A binder at this site on an FeS cluster biogenesis domain-containing protein from Bacillaceae faces a mixed chemical problem. Nonpolar side chains from a helix and several strands lie among acidic and basic groups and exposed backbone, and covering the former risks cutting the latter off from water.

The target sequence is: MTFSITSAAANLYKDIELGAKEGLRFFVKYAGSGDSGGFSLGVTPAVPDENDYIQEVEGLRFFVKSEESWFAEDMKLDYDEKTDYFSCQIPGLA

The starting binder, a nanobody (VHH), is: EVQLVESGGGVVQPGGSLRLSCAASGFEFRLYDMSWVRQAPGKGPEWVSSIEVIDSGTLYADSVKGRFTISRDNSKNTLYLQMNSLRPEDTALYYCAKESYSRPGIYDYSSQGTLVTVSS

Backbone model:
């Protein structure tokens, strides 16, 4: 299981205040309500467990919980500074 | 301190248009998903629309899809809702809401809201 984050995307999260053991957890959430919602990607501070999949980029630990890894295979998060646009490829949610 | 200040409400006739604004401060606006929620008289809160940081995804309640457009300007820390083809049932107090980082799916804050009245 692999996922990636570019340095440009990771650098924006340096403004988030984190505790000493905290990283940034990727997760899938339902956006909207009822039948009109859809999957979207969320990011939240959390403490990783030993079984979680961790990538360290720009001094930050980005991770996916082992039990939630189904969405993150080959996921790629990027940020384009020129357009101020986060983009994410999430093949697992296709 | 997180502050959200809504504006742009008013009285319009059915079929009219309004543009709501939400000025944000006290947090890193560009890193948070944002939503519009409304509350009609005598009813509970109803989610209207959300705009996401990642992929700039937009979502709409079925009742407003095709008529409302959510947008944001990260350089101005401002969230917008363009409301077209307004109907009497759109009458409500409209709030913007910031999603919580620590409790995803839970909104941290909205304040006064802005009143939209659609009547002839």
């Amino acid at each position: 299981m692999t996922f990636s984050i570019t340095s440009a995307a990771a650098n924006l999260y340096k403004d988030i205040e984190l505790g000493a053991k905290e990283g940034l957890r990727f997760f899938v959430k339902y956006a909207g309500s009822g039948d009109s919602g859809g999957f979207s990607l969320g990011v939240t501070p959390a403490v990783p467990d030993e079984n979680d999949y961790i990538q360290e980029v720009e001094g930050l630990r980005f991770f996916v919980k082992s039990e939630e890894s189904w969405f993150a295979e080959d996921m790629k998060l990027d940020y384009d500074e020129k357009t101020d646009y986060f983009s994410c490829q999430i093949p697992g949610l296709a | 301190e997180v502050q959200l200040v809504e504006s742009g409400g008013g009285v319009v006739q059915p079929g009219g248009s309004l543009r709501l604004s939400c000025a944000a401060s006290g947090f890193e606006f560009r890193l948070y998903d944002m939503s519009w929620v409304r509350q009609a008289p005598g009813k509970g809160p109803e989610w209207v629309s959300s705009i996401e940081v990642i992929d700039s995804g937009t979502l709409y309640a079925d009742s407003v899809k095709g008529r409302f457009t959510i947008s944001r300007d990260n350089s101005k820390n401002t969230l917008y809702l363009q409301m077209n083809s307004l109907r009497p049932e759109d009458t409500a107090l409209y709030y913007c809401a910031k999603e919580s980082y620590s409790r995803p799916g839970i909104y941290d804050y909205s304040s006064q809201g802005t009143l939209v009245t659609v009547s002839s």

Numbering is sequential along each chain and follows no antibody scheme. All structures and binding changes here are computed predictions, not experimental observations. Each mutant is made from and compared with the baseline, the best design so far.

What does Y101->L in the binder do? Predicted binding is stronger, and the mutant becomes the baseline. Tyrosine lies against target I16, V43 and P45 and makes a backbone hydrogen bond with T44. Leucine keeps all of these except the V43 contact, which suggests that a smaller aliphatic group suits this nonpolar patch better than a hydroxyl-bearing ring.

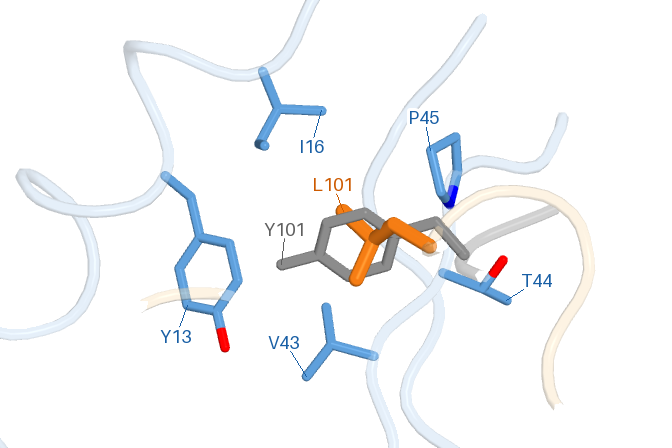
Y101->L, with the old side chain gray, the new one orange, and target residues including I16, V43 and P45 blue. These views use one predicted model apiece and draw its polar contacts as dashes; a bond that most other predictions lack is treated as absent in the text.

How does the binder respond to I54->V? Predicted binding is much weaker, so I54 stays. Isoleucine nestles among L41, L77 and F86 on the target's strands. Valine is one carbon shorter and may underfill that space, though the mutant has no reliably modelled pose to confirm this.

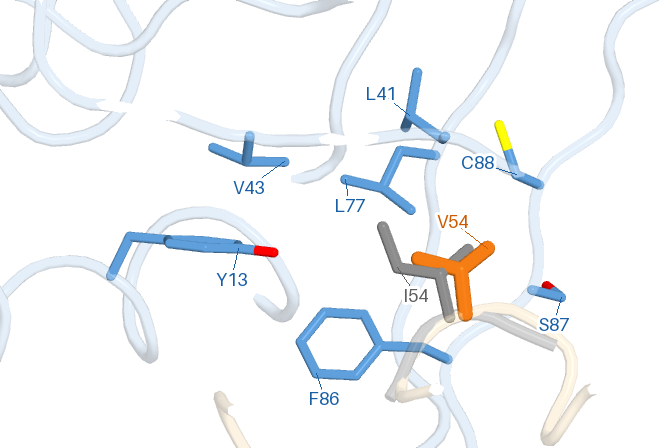
I54->V, shown with target L41, L77, F86 and nearby residues.

What follows from P104->N? The mutation weakens predicted binding and is dropped. Proline rests on the ring of target F27, whereas asparagine lies against target K29, and binder L101 loses touch with target P45. A polar amide is probably a poor substitute for proline beside an aromatic surface.

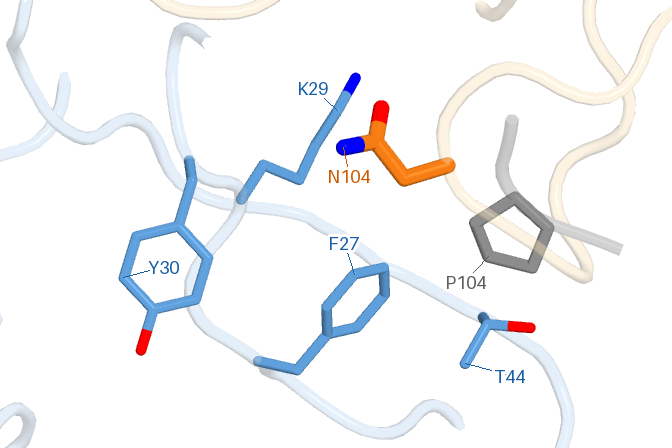
P104->N with target F27, K29, Y30 and T44.

What happens with D33->Q? Binding is predicted to be far weaker, and D33 is retained. The aspartate forms a salt bridge with target K29, while the mutant cannot be placed on the target with confidence. Glutamine is neutral and longer, so lost charge, poorer fit or both could be responsible.

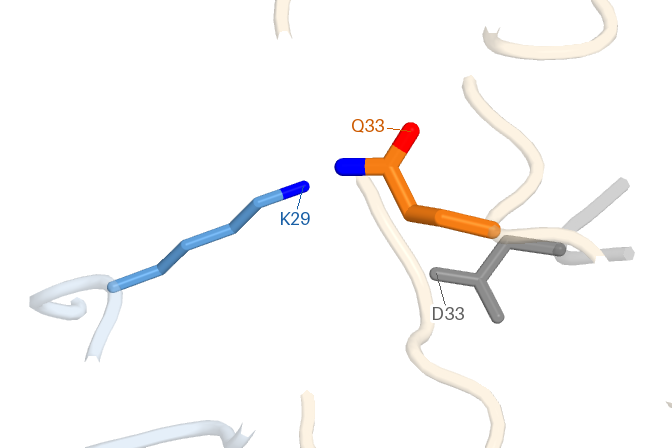
D33->Q beside target K29.

How does L101->G compare with the baseline? Its predicted binding is weaker, so leucine remains. Glycine preserves the backbone hydrogen bond with target T44 but has no side chain to cover I16 and P45. Contacts also shift elsewhere, but the likeliest reading is that this position needs nonpolar bulk as well as its backbone bond.

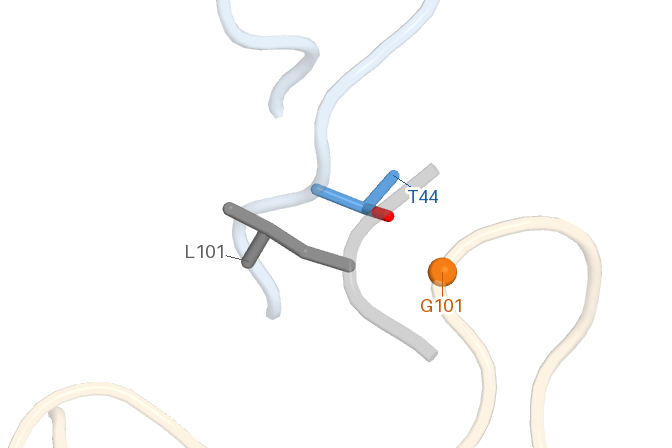
L101->G near target T44, with the old binder overlaid on the new pose.

What is the effect of L31->F? Predicted binding becomes much weaker, and the mutation is discarded. Leucine fits against target L12 and Y13 in the helix and I16 just beyond. No dependable pose emerges for phenylalanine. Both side chains are hydrophobic, so the larger, rigid ring may simply be unable to fit.

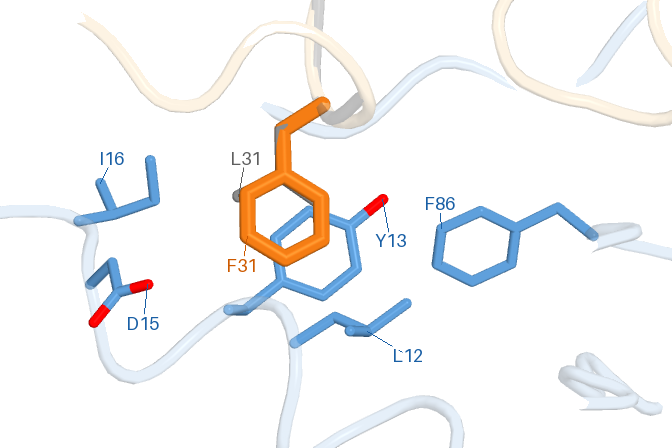
L31->F overlaid on the earlier design's pose, with target L12, Y13, D15, I16 and F86.

Where does E52->D lead? To far weaker predicted binding, leaving E52 in place. In the baseline, glutamate forms a salt bridge with target K29 and a hydrogen bond with S40. The mutant's placement is too uncertain to interpret. One possibility is that the shorter aspartate brings a charge into the interface without reaching the partners that would offset its removal from water.

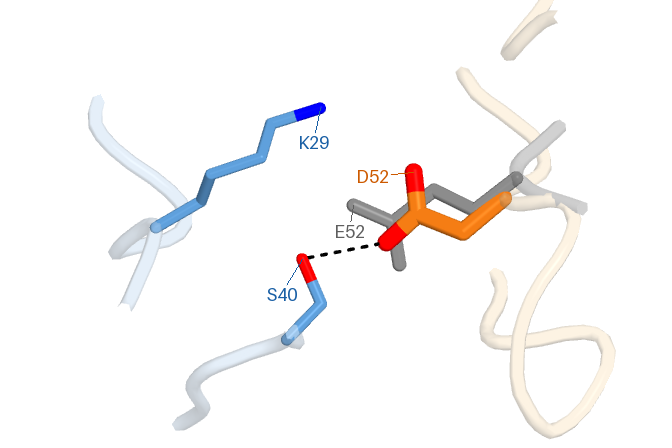
E52->D with target K29 and S40.

How does E28->S fare? It strengthens predicted binding and is carried forward. Glutamate sits against D15 on the target's helix, putting two negative charges close together. Neutral serine hydrogen-bonds to that aspartate instead, and relief of the repulsion is a plausible source of the gain.

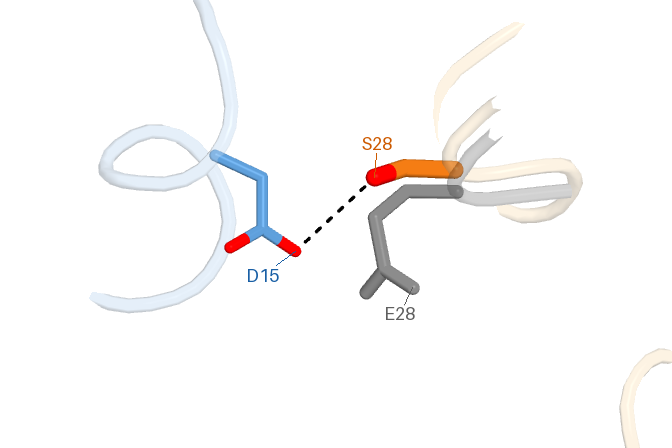
E28->S beside target D15.

What comes of S56->G? Binding is predicted to be stronger, and G56 joins the baseline. Serine only grazes target Y85 and F86, and glycine only grazes Y85, so the main changes lie elsewhere. Binder R30 gains a hydrogen bond to target Y79, while target F86 gains a contact with binder L31 and a backbone-to-backbone hydrogen bond with binder V53. In exchange, binder I54 leaves target L77, and hydrogen bonds from binder D55 and N74 to target Y85 and D84, respectively, are lost. Glycine's flexibility may let the loop settle differently along the strand.

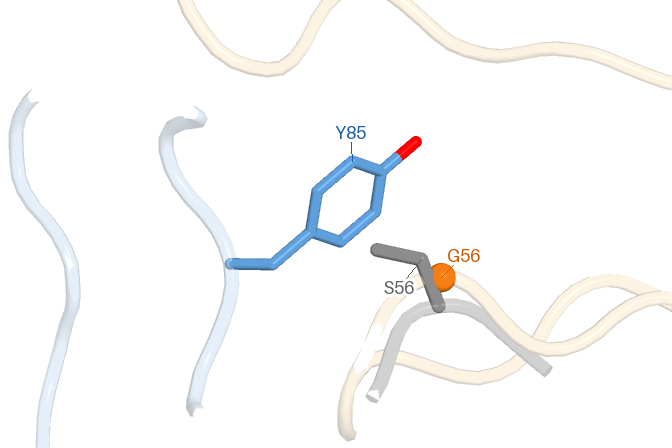
S56->G beside target Y85.

What does R30->N change? Predicted binding is far weaker, so arginine is kept. It lies along target L12 and Y79, hydrogen-bonds to Y79 and forms a salt bridge with D84. Asparagine scarcely reaches any of them, and binder S28 and L31 lose their respective contacts with target D15 and F86. A short, neutral, polar group apparently replaces neither arginine's charged tip nor its nonpolar stem.

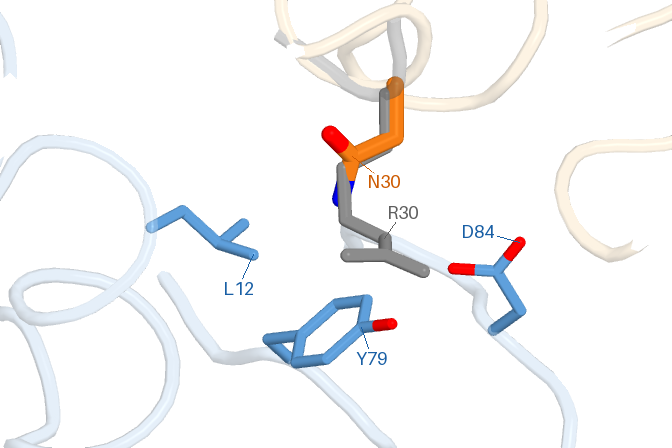
R30->N with target L12, Y79 and D84.

And G56->D? Predicted binding is weaker, and glycine stays. Aspartate makes fuller contact with target Y85, but binder R30 trades its L12 contact and Y79 hydrogen bond for closer engagement with target D84, and binder L31 leaves target F86. A side chain here seems to disturb the arrangement that glycine allows.

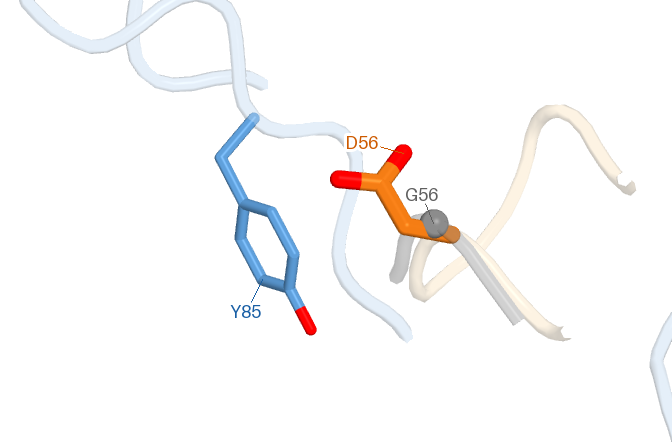
G56->D beside target Y85.

What results from S28->A? Predicted binding is about the same, and the baseline keeps serine. Alanine still touches target D15 but gives up the hydrogen bond, and some contacts elsewhere lapse, including the salt bridge from binder E52 to target K29. This suggests that serine's advantage over glutamate comes mostly from removing the negative charge.

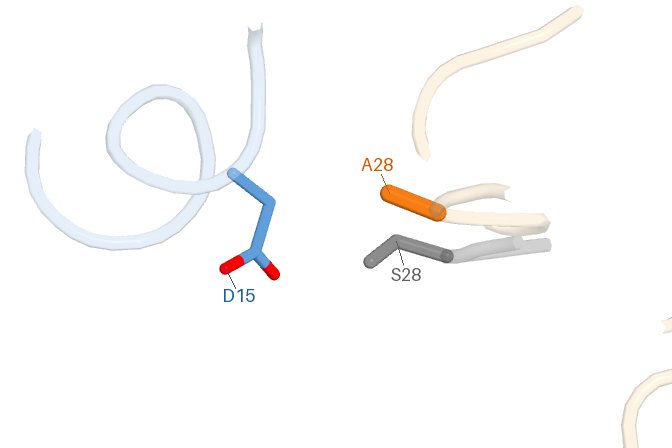
S28->A beside target D15.

How does the interface take E52->I? Predicted binding is essentially unchanged, and E52 remains. Isoleucine rests against target S40, without the hydrogen bond to it or the salt bridge to K29. Binder I54 and L101 gain contacts with target C88 and V43, respectively, while the backbone pairing with target F86 is lost. A charge at position 52 thus appears dispensable, and a poorly paired one, as aspartate's may be, could cost more than having none.

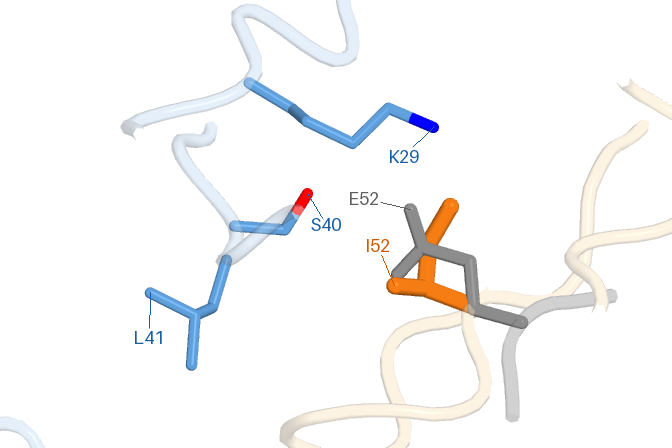
E52->I with target K29, S40 and L41.

What about S102->V? Predicted binding holds roughly level, and the mutation is not adopted. Either side chain merely brushes target T44 and P45, so valine probably has little chance to bury its nonpolar surface. Some contacts disappear elsewhere, including that of binder L101 with target P45, at no evident cost.

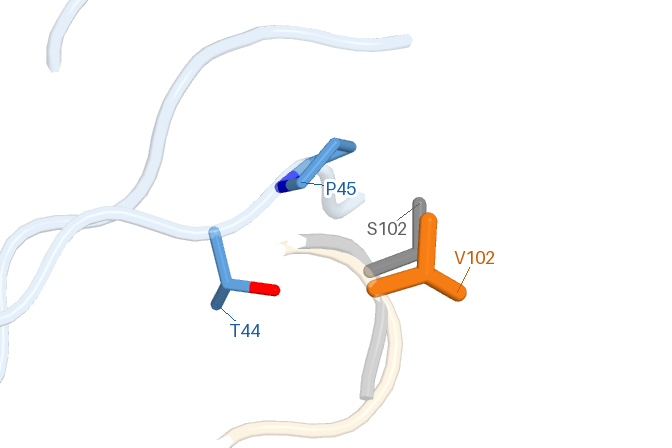
S102->V with target T44 and P45.

How does R30->I turn out? The mutant is predicted to bind more weakly and is set aside. Isoleucine still lies against target Y79 but lacks the hydrogen bond to it, the L12 contact and the D84 salt bridge. The surviving nonpolar contact may explain why the loss is milder than with asparagine.

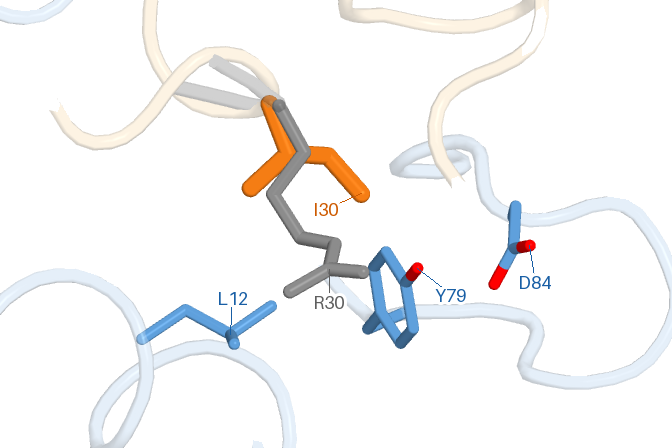
R30->I with target L12, Y79 and D84.

What does L101->V bring? Weaker predicted binding, so L101 is retained. Valine keeps the backbone hydrogen bond with target T44 and the contact with P45, but falls short of I16. Binder Y32 also leaves I16, and binder E52 loses its salt bridge to target K29. Leucine's extra reach seems to matter.

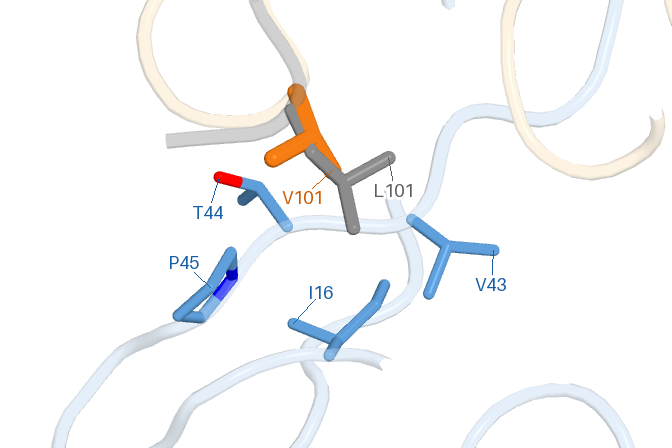
L101->V with target I16, V43, T44 and P45.

The best design overall carries Y101->L + E28->S + S56->G. Its predicted binding is far stronger than that of the starting binder, and its interface is modelled with confidence.

Its sequence is: EVQLVESGGGVVQPGGSLRLSCAASGFSFRLYDMSWVRQAPGKGPEWVSSIEVIDGGTLYADSVKGRFTISRDNSKNTLYLQMNSLRPEDTALYYCAKESLSRPGIYDYSSQGTLVTVSS

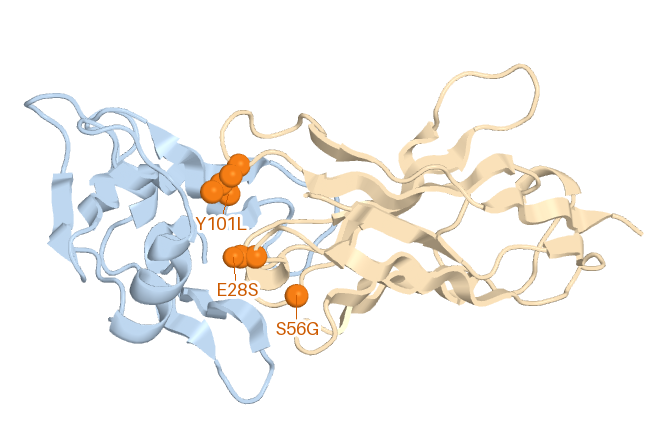
The whole final complex, with the target pale blue, the binder pale orange and the side chains that differ from the start as orange spheres.

For this target, the predictions favor closely sized nonpolar side chains on the binder: leucine at 31 against target L12, Y13, I16 and F86, isoleucine at 54 against L41 and F86, leucine at 101 spanning I16 and P45, and proline at 104 on F27. Around these, they favor arginine at 30 to engage target Y79 and D84, and aspartate at 33 to pair with target K29. A small neutral residue suits position 28, opposite target D15, and glycine suits 56, where it may help binder V53 and D55 pair with the backbone of target F86. Position 52 accepts glutamate or isoleucine, and 102 accepts serine or valine.

The predictions argue against a negative charge at 28, aspartate at 52 or 56, aromatic rings at 31 or 101, neutral amides at 30, 33 or 104, and shorter side chains at 30, 54 or 101. Even a mutation that preserves charge or hydrophobicity can sharply weaken predicted binding here, so length and shape deserve as much attention as chemical class.